Designing a minibinder for a DUF883 domain-containing protein

The target is a DUF883 domain-containing protein from unclassified Betaproteobacteria.

Target sequence: MNPDAGRRALDASDDLVDSLRLAHSAVQRIENELYGAVLKDADNVSQSLHRVRQSAEQLRAEVEQFVREAHSSTSRPTDLHGSGTRPAH

Starting binder sequence: SDKDKDKDKDKDSLKALLALLSALASTLSRVRKAVSRLSYELRELARLNGSGGRSLNRFFRVANTAGEVVKMIRKFLKKVFKKIRPRDQ

Computed backbone of the complex, before any changes:
Amino acid sequence: MNPDAGRRALDASDDLVDSLRLAHSAVQRIENELYGAVLKDADNVSQSLHRVRQSAEQLRAEVEQFVREAHSSTSRPTDLHGSGTRPAH
Amino acid sequence: SDKDKDKDKDKDSLKALLALLSALASTLSRVRKAVSRLSYELRELARLNGSGGRSLNRFFRVANTAGEVVKMIRKFLKKVFKKIRPRDQ
Repeated sequence: MNPDAGRRALDASDDLVDSLRLAHSAVQRIENELYGAVLKDADNVSQSLHRVRQSAEQLRAEVEQFVREAHSSTSRPTDLHGSGTRPAH
Repeated sequence: SDKDKDKDKDKDSLKALLALLSALASTLSRVRKAVSRLSYELRELARLNGSGGRSLNRFFRVANTAGEVVKMIRKFLKKVFKKIRPRDQ
């Protein structure tokens, strides 16, 4: 796996999570200022933001794990550099 | 003078709501850009990962769902602005 592409995907998922968190907070504040006719619309939006934010947070965690596993296989194990004379250090 | 303070209170409450709506609109732009970036980076990650395209479909689903929420927020903002502004009528 290309580590730069993985890092860029992780950054993009962070951006999405952060943006959704800000939007969710903004809708909740707006909801607190609203009564009557638009309140259920704001609640609908807030619930949808909550669900997609949770999905994005899980996505970010999965991308992060994907990137971590790639780094473990390429950058961390010294047994890949071992010539066979280092069975366990 | 009390009436003047009551008018200032109502004007301050309207200003606070308008500021929150503006913040939501700005956040919406950020979410839309984040969705576009994530979709691009996931496509690049899938291209480089060989078989990972199938395992990345869930990631694309999250990006698509976030895009649908953006549309929902735009409709919500239009409804709220209509309710506030048509007081001229």

Every structure and outcome here is a computed prediction, not a laboratory measurement.

1. Problem: The starting binder is the current lead. What do the swaps V31W and R37Q, both in its first helix, do?

Solution: The mutant is predicted to bind more weakly. W31 keeps target L20 but trades target S19 for L49. R37 formed a salt bridge with target D15, whereas neutral Q37 touches only target A12. The lost charge pair or the bulky ring could be responsible.

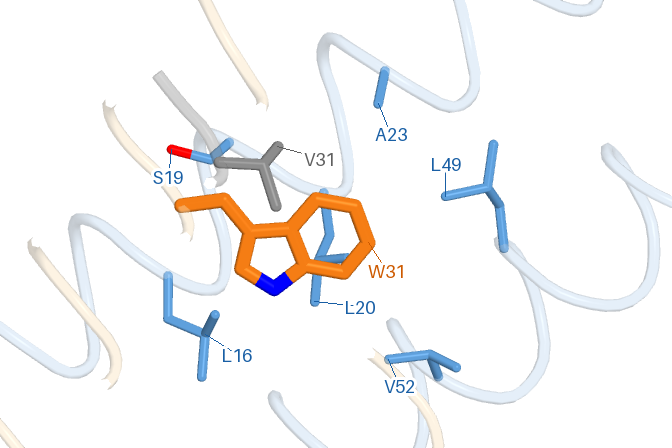
V31W near target S19, L20 and L49, with the old side chain gray, the new one orange and target residues blue. Throughout, dashed lines are the polar contacts of just the one model drawn; only those that persist from model to model count as bonds in the text.

2. Problem: How does the binder fare with Y40R, E44Q and F76Y?

Solution: The modelled interface deteriorates. Binder positions 40 and 44 make little contact before or after. In the second helix, Y76 keeps target D41, A42 and V45 but loses I30 and L34, so its hydroxyl may suit that greasy patch poorly.

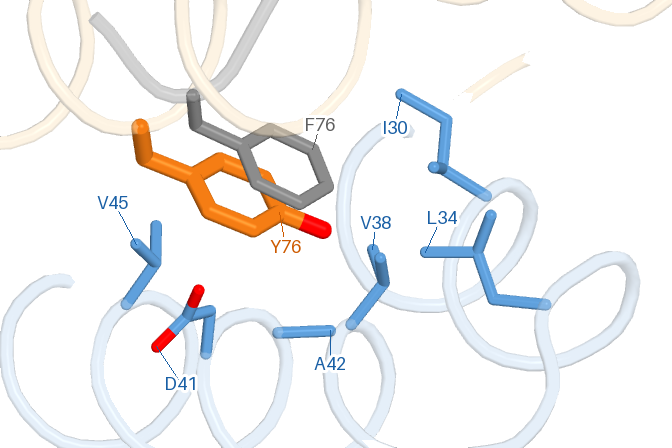
F76Y among target I30, L34, D41, A42 and V45.

3. Problem: What follows from L38Y, L45D and F76L?

Solution: A large predicted loss, with no reliable placement of the binder. Its L38 lay against target A12, S13, L16 and L59, and its L45 against target A5 and F66. Crowding the first site, charging the second or removing the ring at 76 could each hurt.

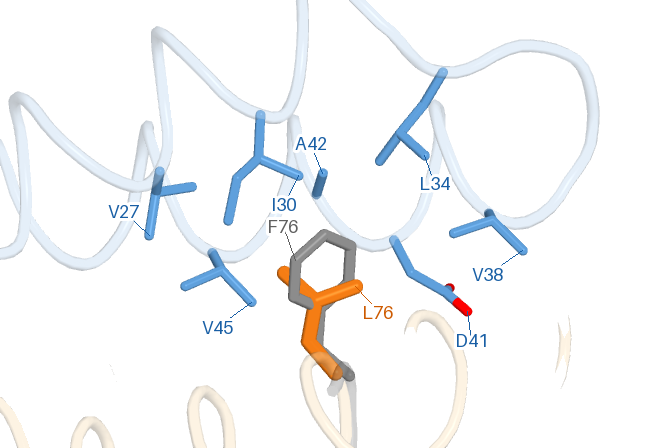
F76L near target I30, L34, A42 and V45.

4. Problem: What happens with S55I and V80F, in the binder's second helix?

Solution: This mutant is predicted to bind more tightly and becomes the current lead. S55 had no lasting partner, while I55 rests on target V63 and F66. F80 extends beyond target V38 to I30 and L34. Both swaps plausibly bury more nonpolar surface, though their shares cannot be separated.

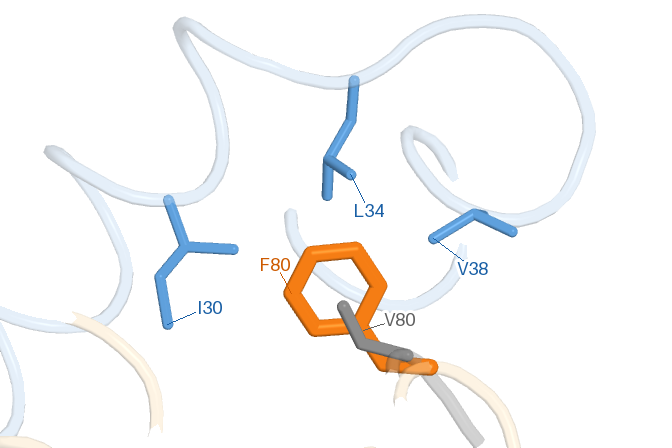
V80F beside target I30, L34 and V38.

5. Problem: How do G52F, R58L and K83V compare with the current lead?

Solution: Predicted binding is about the same, so the lead stays. In the binder's loop, F52 settles against target F66. L58 exchanges a salt bridge with target E62 for contact with target Q58 and L59, while binder R54 takes up E62. V83 loses target V38. Gains and losses may cancel.

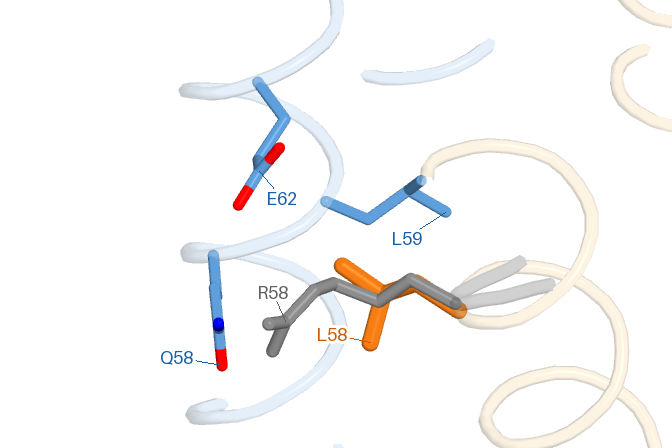
R58L beside target Q58, L59 and E62.

6. Problem: What is the effect of L20F with L45V?

Solution: The mutant scores far below the current lead. F20 adds target E33 to R29 and I30, and V45 still meets target A5 and F66. Elsewhere, binder I55 loses target V63 and F80 loses target I30, but the contacts do not readily explain so large a drop.

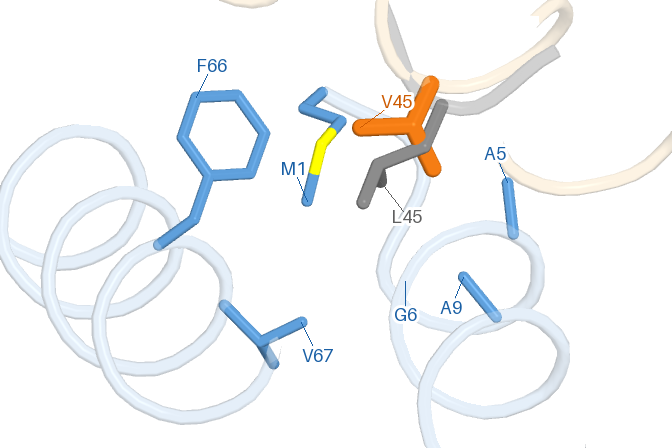
L45V near target A5, G6, F66 and V67.

7. Problem: What if two polar binder positions change, through E41F and T65E?

Solution: The modelled interface is about as good as before, and neither swap is kept. F41 stays against target R8 and A9 but gives up the salt bridge to R8. E65 retains target V52 and adds a hydrogen bond to target S55, which may compensate.

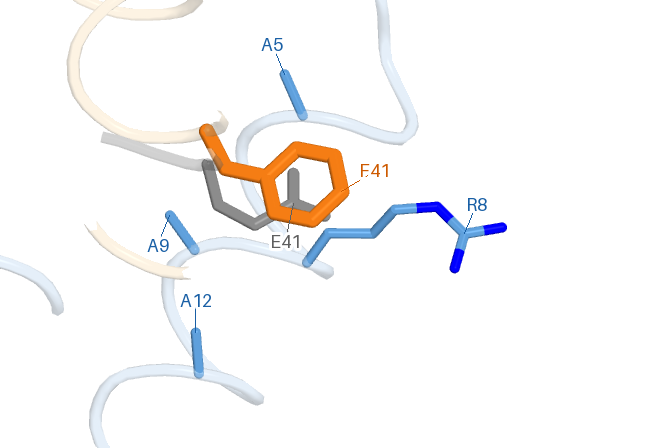
E41F beside target R8, A9 and A12.

8. Problem: How does the first helix respond to L38M and L45P?

Solution: The pair is predicted to weaken binding greatly, and no dependable complex emerges. The leucines had covered target A12, S13 and L16, and target A5 and F66, respectively. Methionine is a modest change, but proline lacks a backbone hydrogen-bond donor and may disrupt the helix.

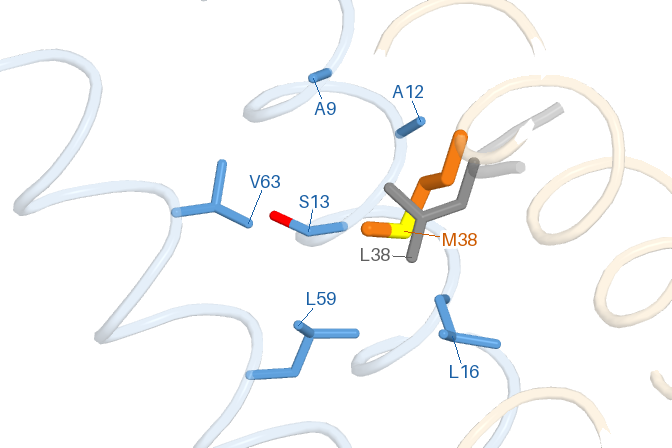
L38M near target A12, S13 and L16.

9. Problem: What comes of L20W and F59M?

Solution: A predicted loss. W20 meets the same target residues as leucine, R29 and I30, and M59 keeps target L59. These contacts leave the result unexplained, although both mutants with a ring at binder position 20 have fallen behind.

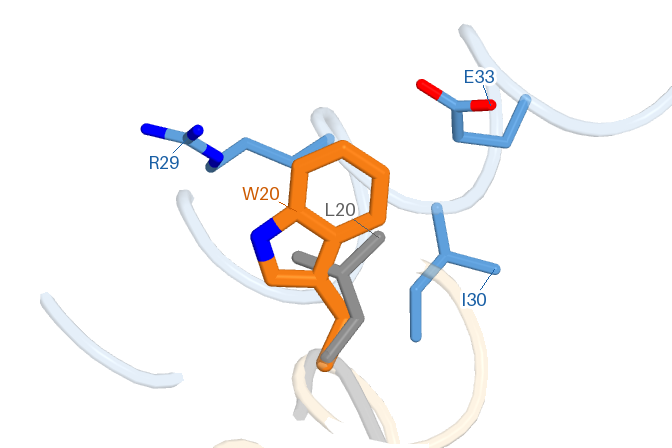
L20W beside target R29, I30 and E33.

10. Problem: L38I and E41D each preserve the side chain's chemical class. What do they do together?

Solution: The mutant scores far below the current lead and has no trustworthy bound arrangement. Isoleucine branches nearer the backbone and may fit poorly against target A12 and S13. Aspartate may be too short to pair with target R8, though mutant 7 tolerates losing that bridge.

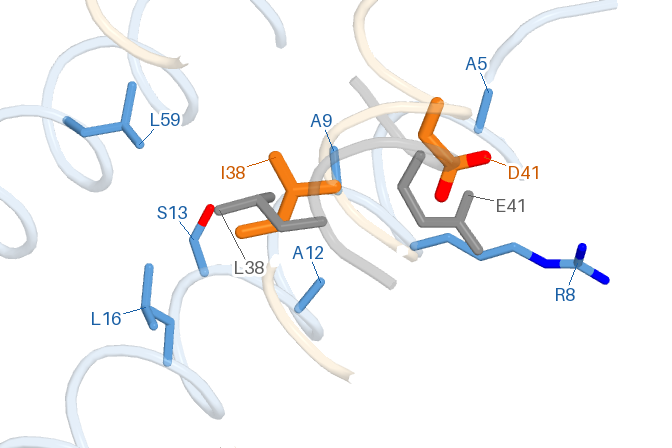
L38I and E41D near target R8, A12, S13 and L16.

11. Problem: Where do V35M, L45I and N49R leave the binder?

Solution: It is predicted to bind more weakly. M35 makes fuller contact with target L16, and both I45 and R49 add target M1. However, binder R37, E41 and L42 lose target D11, A12 and V63, respectively, suggesting that the helix sits less well.

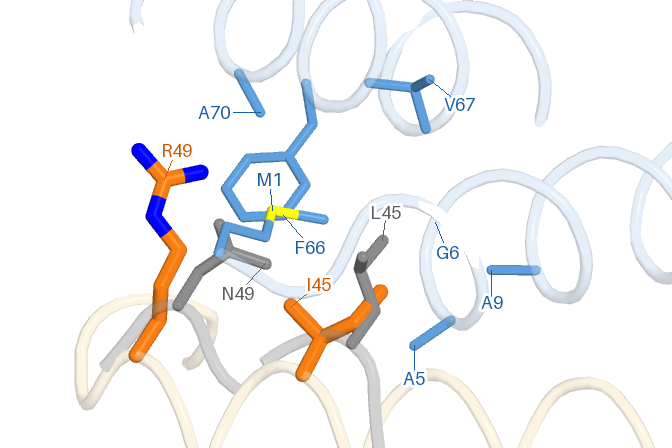
L45I and N49R near target M1, A5 and F66.

12. Problem: What do R37M, L38F and L45Q bring?

Solution: The modelled interface deteriorates sharply, leaving the binder's position uncertain. M37 cannot form a salt bridge with target D15, F38 may crowd target A12 and S13, and Q45 is polar where leucine met target A5 and F66. Any of these could contribute.

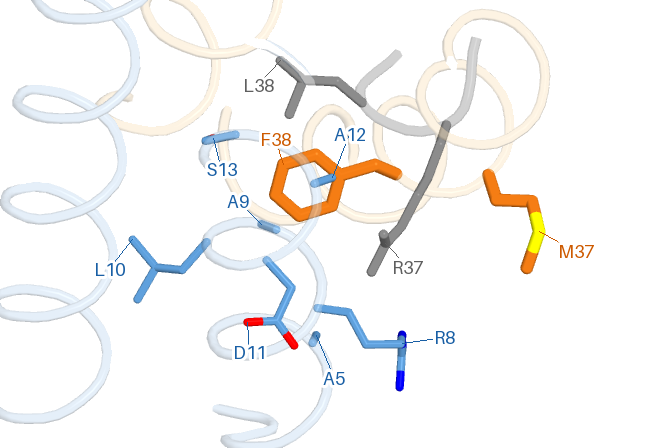
L38F and R37M laid onto the earlier design's pose, near target A9, D11, A12 and S13.

13. Problem: What happens when S51I, in the binder's loop, accompanies I55A?

Solution: The swaps are predicted to weaken binding. I51 gains contact with target F66, but A55 loses target V63 and F66 and only grazes L59 and E62. As in mutant 4, a sizeable hydrophobic side chain at 55 appears useful.

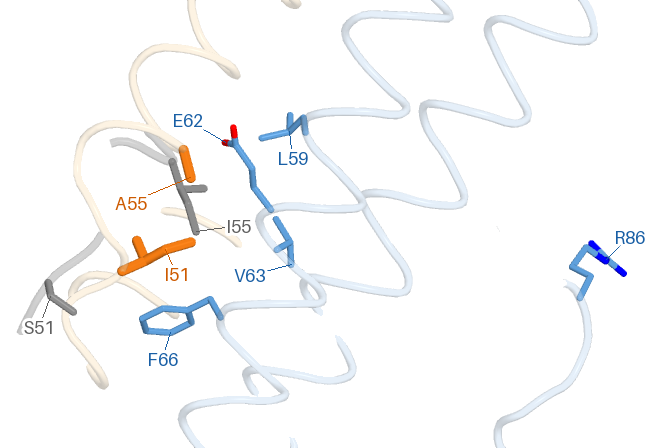
I55A and S51I near target L59, E62, V63 and F66.

14. Problem: How does a mutant carrying L38P, F59L and I73V perform?

Solution: It shows a large predicted loss and cannot be placed with confidence. Proline may distort the helix facing target A12, S13 and L16. The other swaps shrink side chains that met target L59 (from position 59) and target V45 and L49 (from 73).

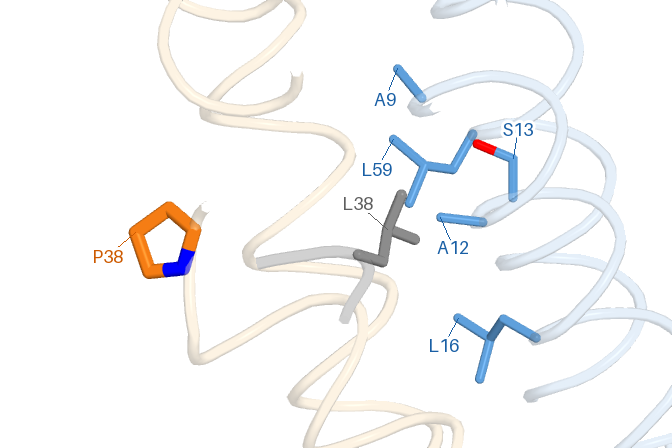
L38P laid onto the earlier design's pose, near target A12, S13 and L16.

15. Problem: What is the result of L45F, K71A and F80L?

Solution: A predicted gain, making this the current lead. F45 keeps target A5 and F66 and adds G6, V67 and A70, where small residues may leave room for a ring. Binder position 71 has no stable partner either way, and L80 retains only target V38. F45 is a plausible contributor, but is not tested alone.

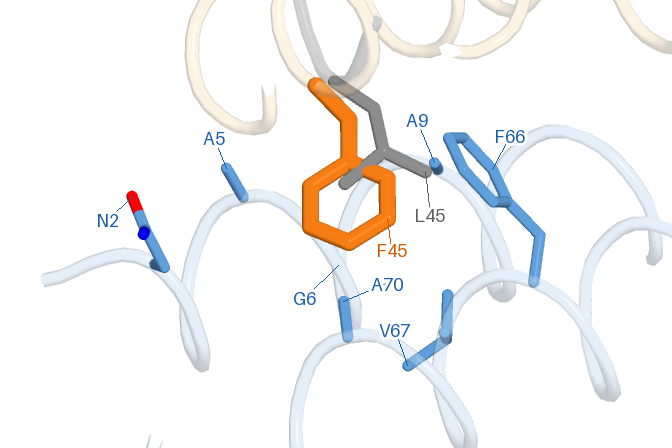
L45F among target A5, G6, F66, V67 and A70.

16. Problem: What do F45L, G52M and M72Q do to the current lead?

Solution: The mutant scores about level with it, and the lead stands. L45 loses target V67 and A70, M52 leans on target F66, and Q72 gives up target N44 but hydrogen-bonds to target S48. Either the ring at 45 is dispensable or the new contacts offset its removal.

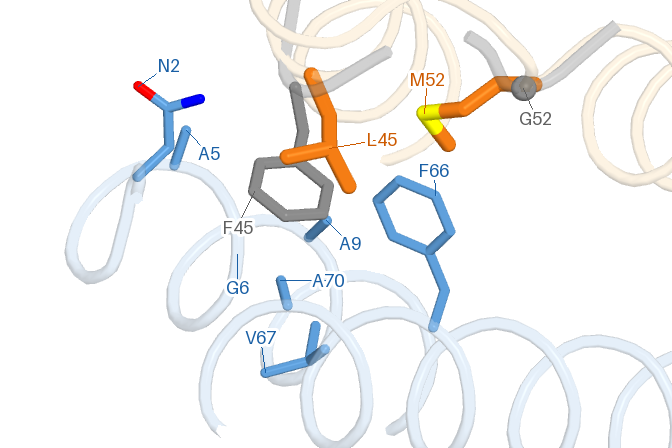
F45L and G52M near target A5, F66, V67 and A70.

17. Problem: How do L24H, R37K and V69A affect the complex?

Solution: The binder is predicted to bind far more weakly, with no credible docked structure. Histidine brings polarity to a site facing target A26, V27 and I30, and alanine offers less surface to target S48 and L49. Lysine keeps the charge that paired with target D15 but changes its reach. The effects cannot be disentangled.

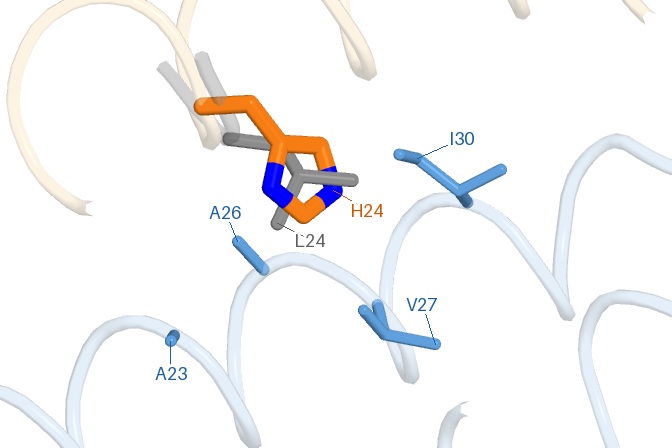
L24H near target A23, A26, V27 and I30.

18. Problem: What about V35T combined with G52M?

Solution: The mutant scores below the current lead. T35, like valine, only brushes target L16. M52 contacts target F66, while binder N49 loses F66 and F45 loses target A70. The methionine may displace its neighbors, though the polar swap at 35 could also matter.

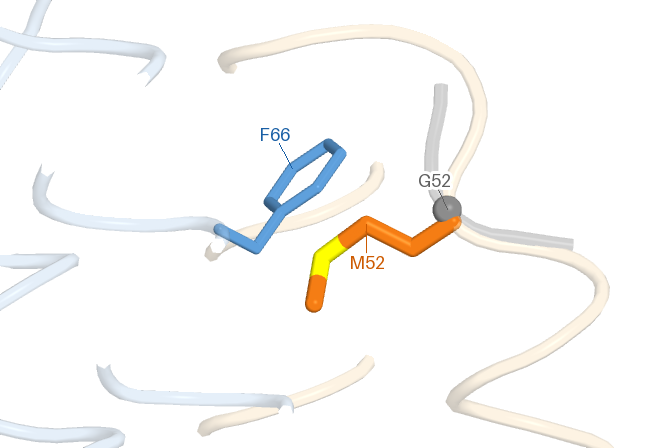
G52M beside target F66.

The best design overall is mutant 15, which is predicted to bind far more tightly than the start. It differs from the start by L45F, S55I, K71A and V80L.

Final binder sequence: SDKDKDKDKDKDSLKALLALLSALASTLSRVRKAVSRLSYELREFARLNGSGGRILNRFFRVANTAGEVVAMIRKFLKKLFKKIRPRDQ

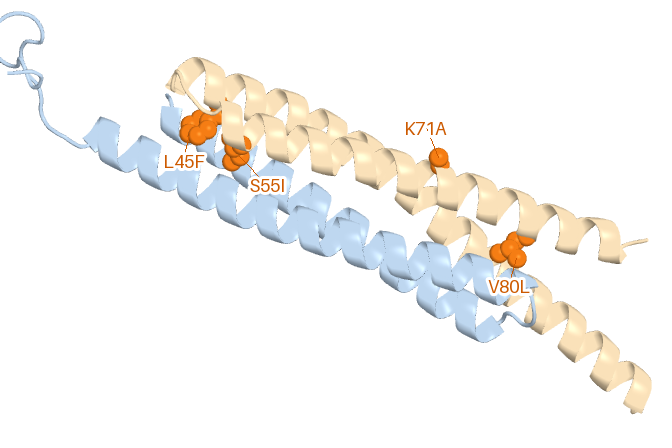
The whole final complex, with the target pale blue, the binder pale orange and side chains that differ from the start as orange spheres.

The predictions favor two helices presenting a long hydrophobic face to this target. At one end, binder position 55 favors a substantial nonpolar side chain, such as isoleucine, against target V63 and F66, with phenylalanine or leucine at 45 against target A5 and F66. At the other, L24 and F76 cover target I30 and its surroundings, while leucine or phenylalanine at 80 meets target V38. Between them, binder L38 fits against target A12 and S13, and V31, F59, V62, V69 and I73 continue the nonpolar strip.

Among the charged contacts, the predictions favor keeping binder R37 opposite target D15. The bridges from binder E41 to target R8 and from R58 to target E62 appear replaceable when other contacts form.

The predictions disfavor replacing binder L38, placing rings at 20, putting polar or beta-branched residues at 45, adding polarity at 24 or 76, and introducing proline into the first helix. Extra contact with target F66 from the binder's loop brings no predicted gain in the combinations tried. Because every mutant combines swaps, each preference is an inference.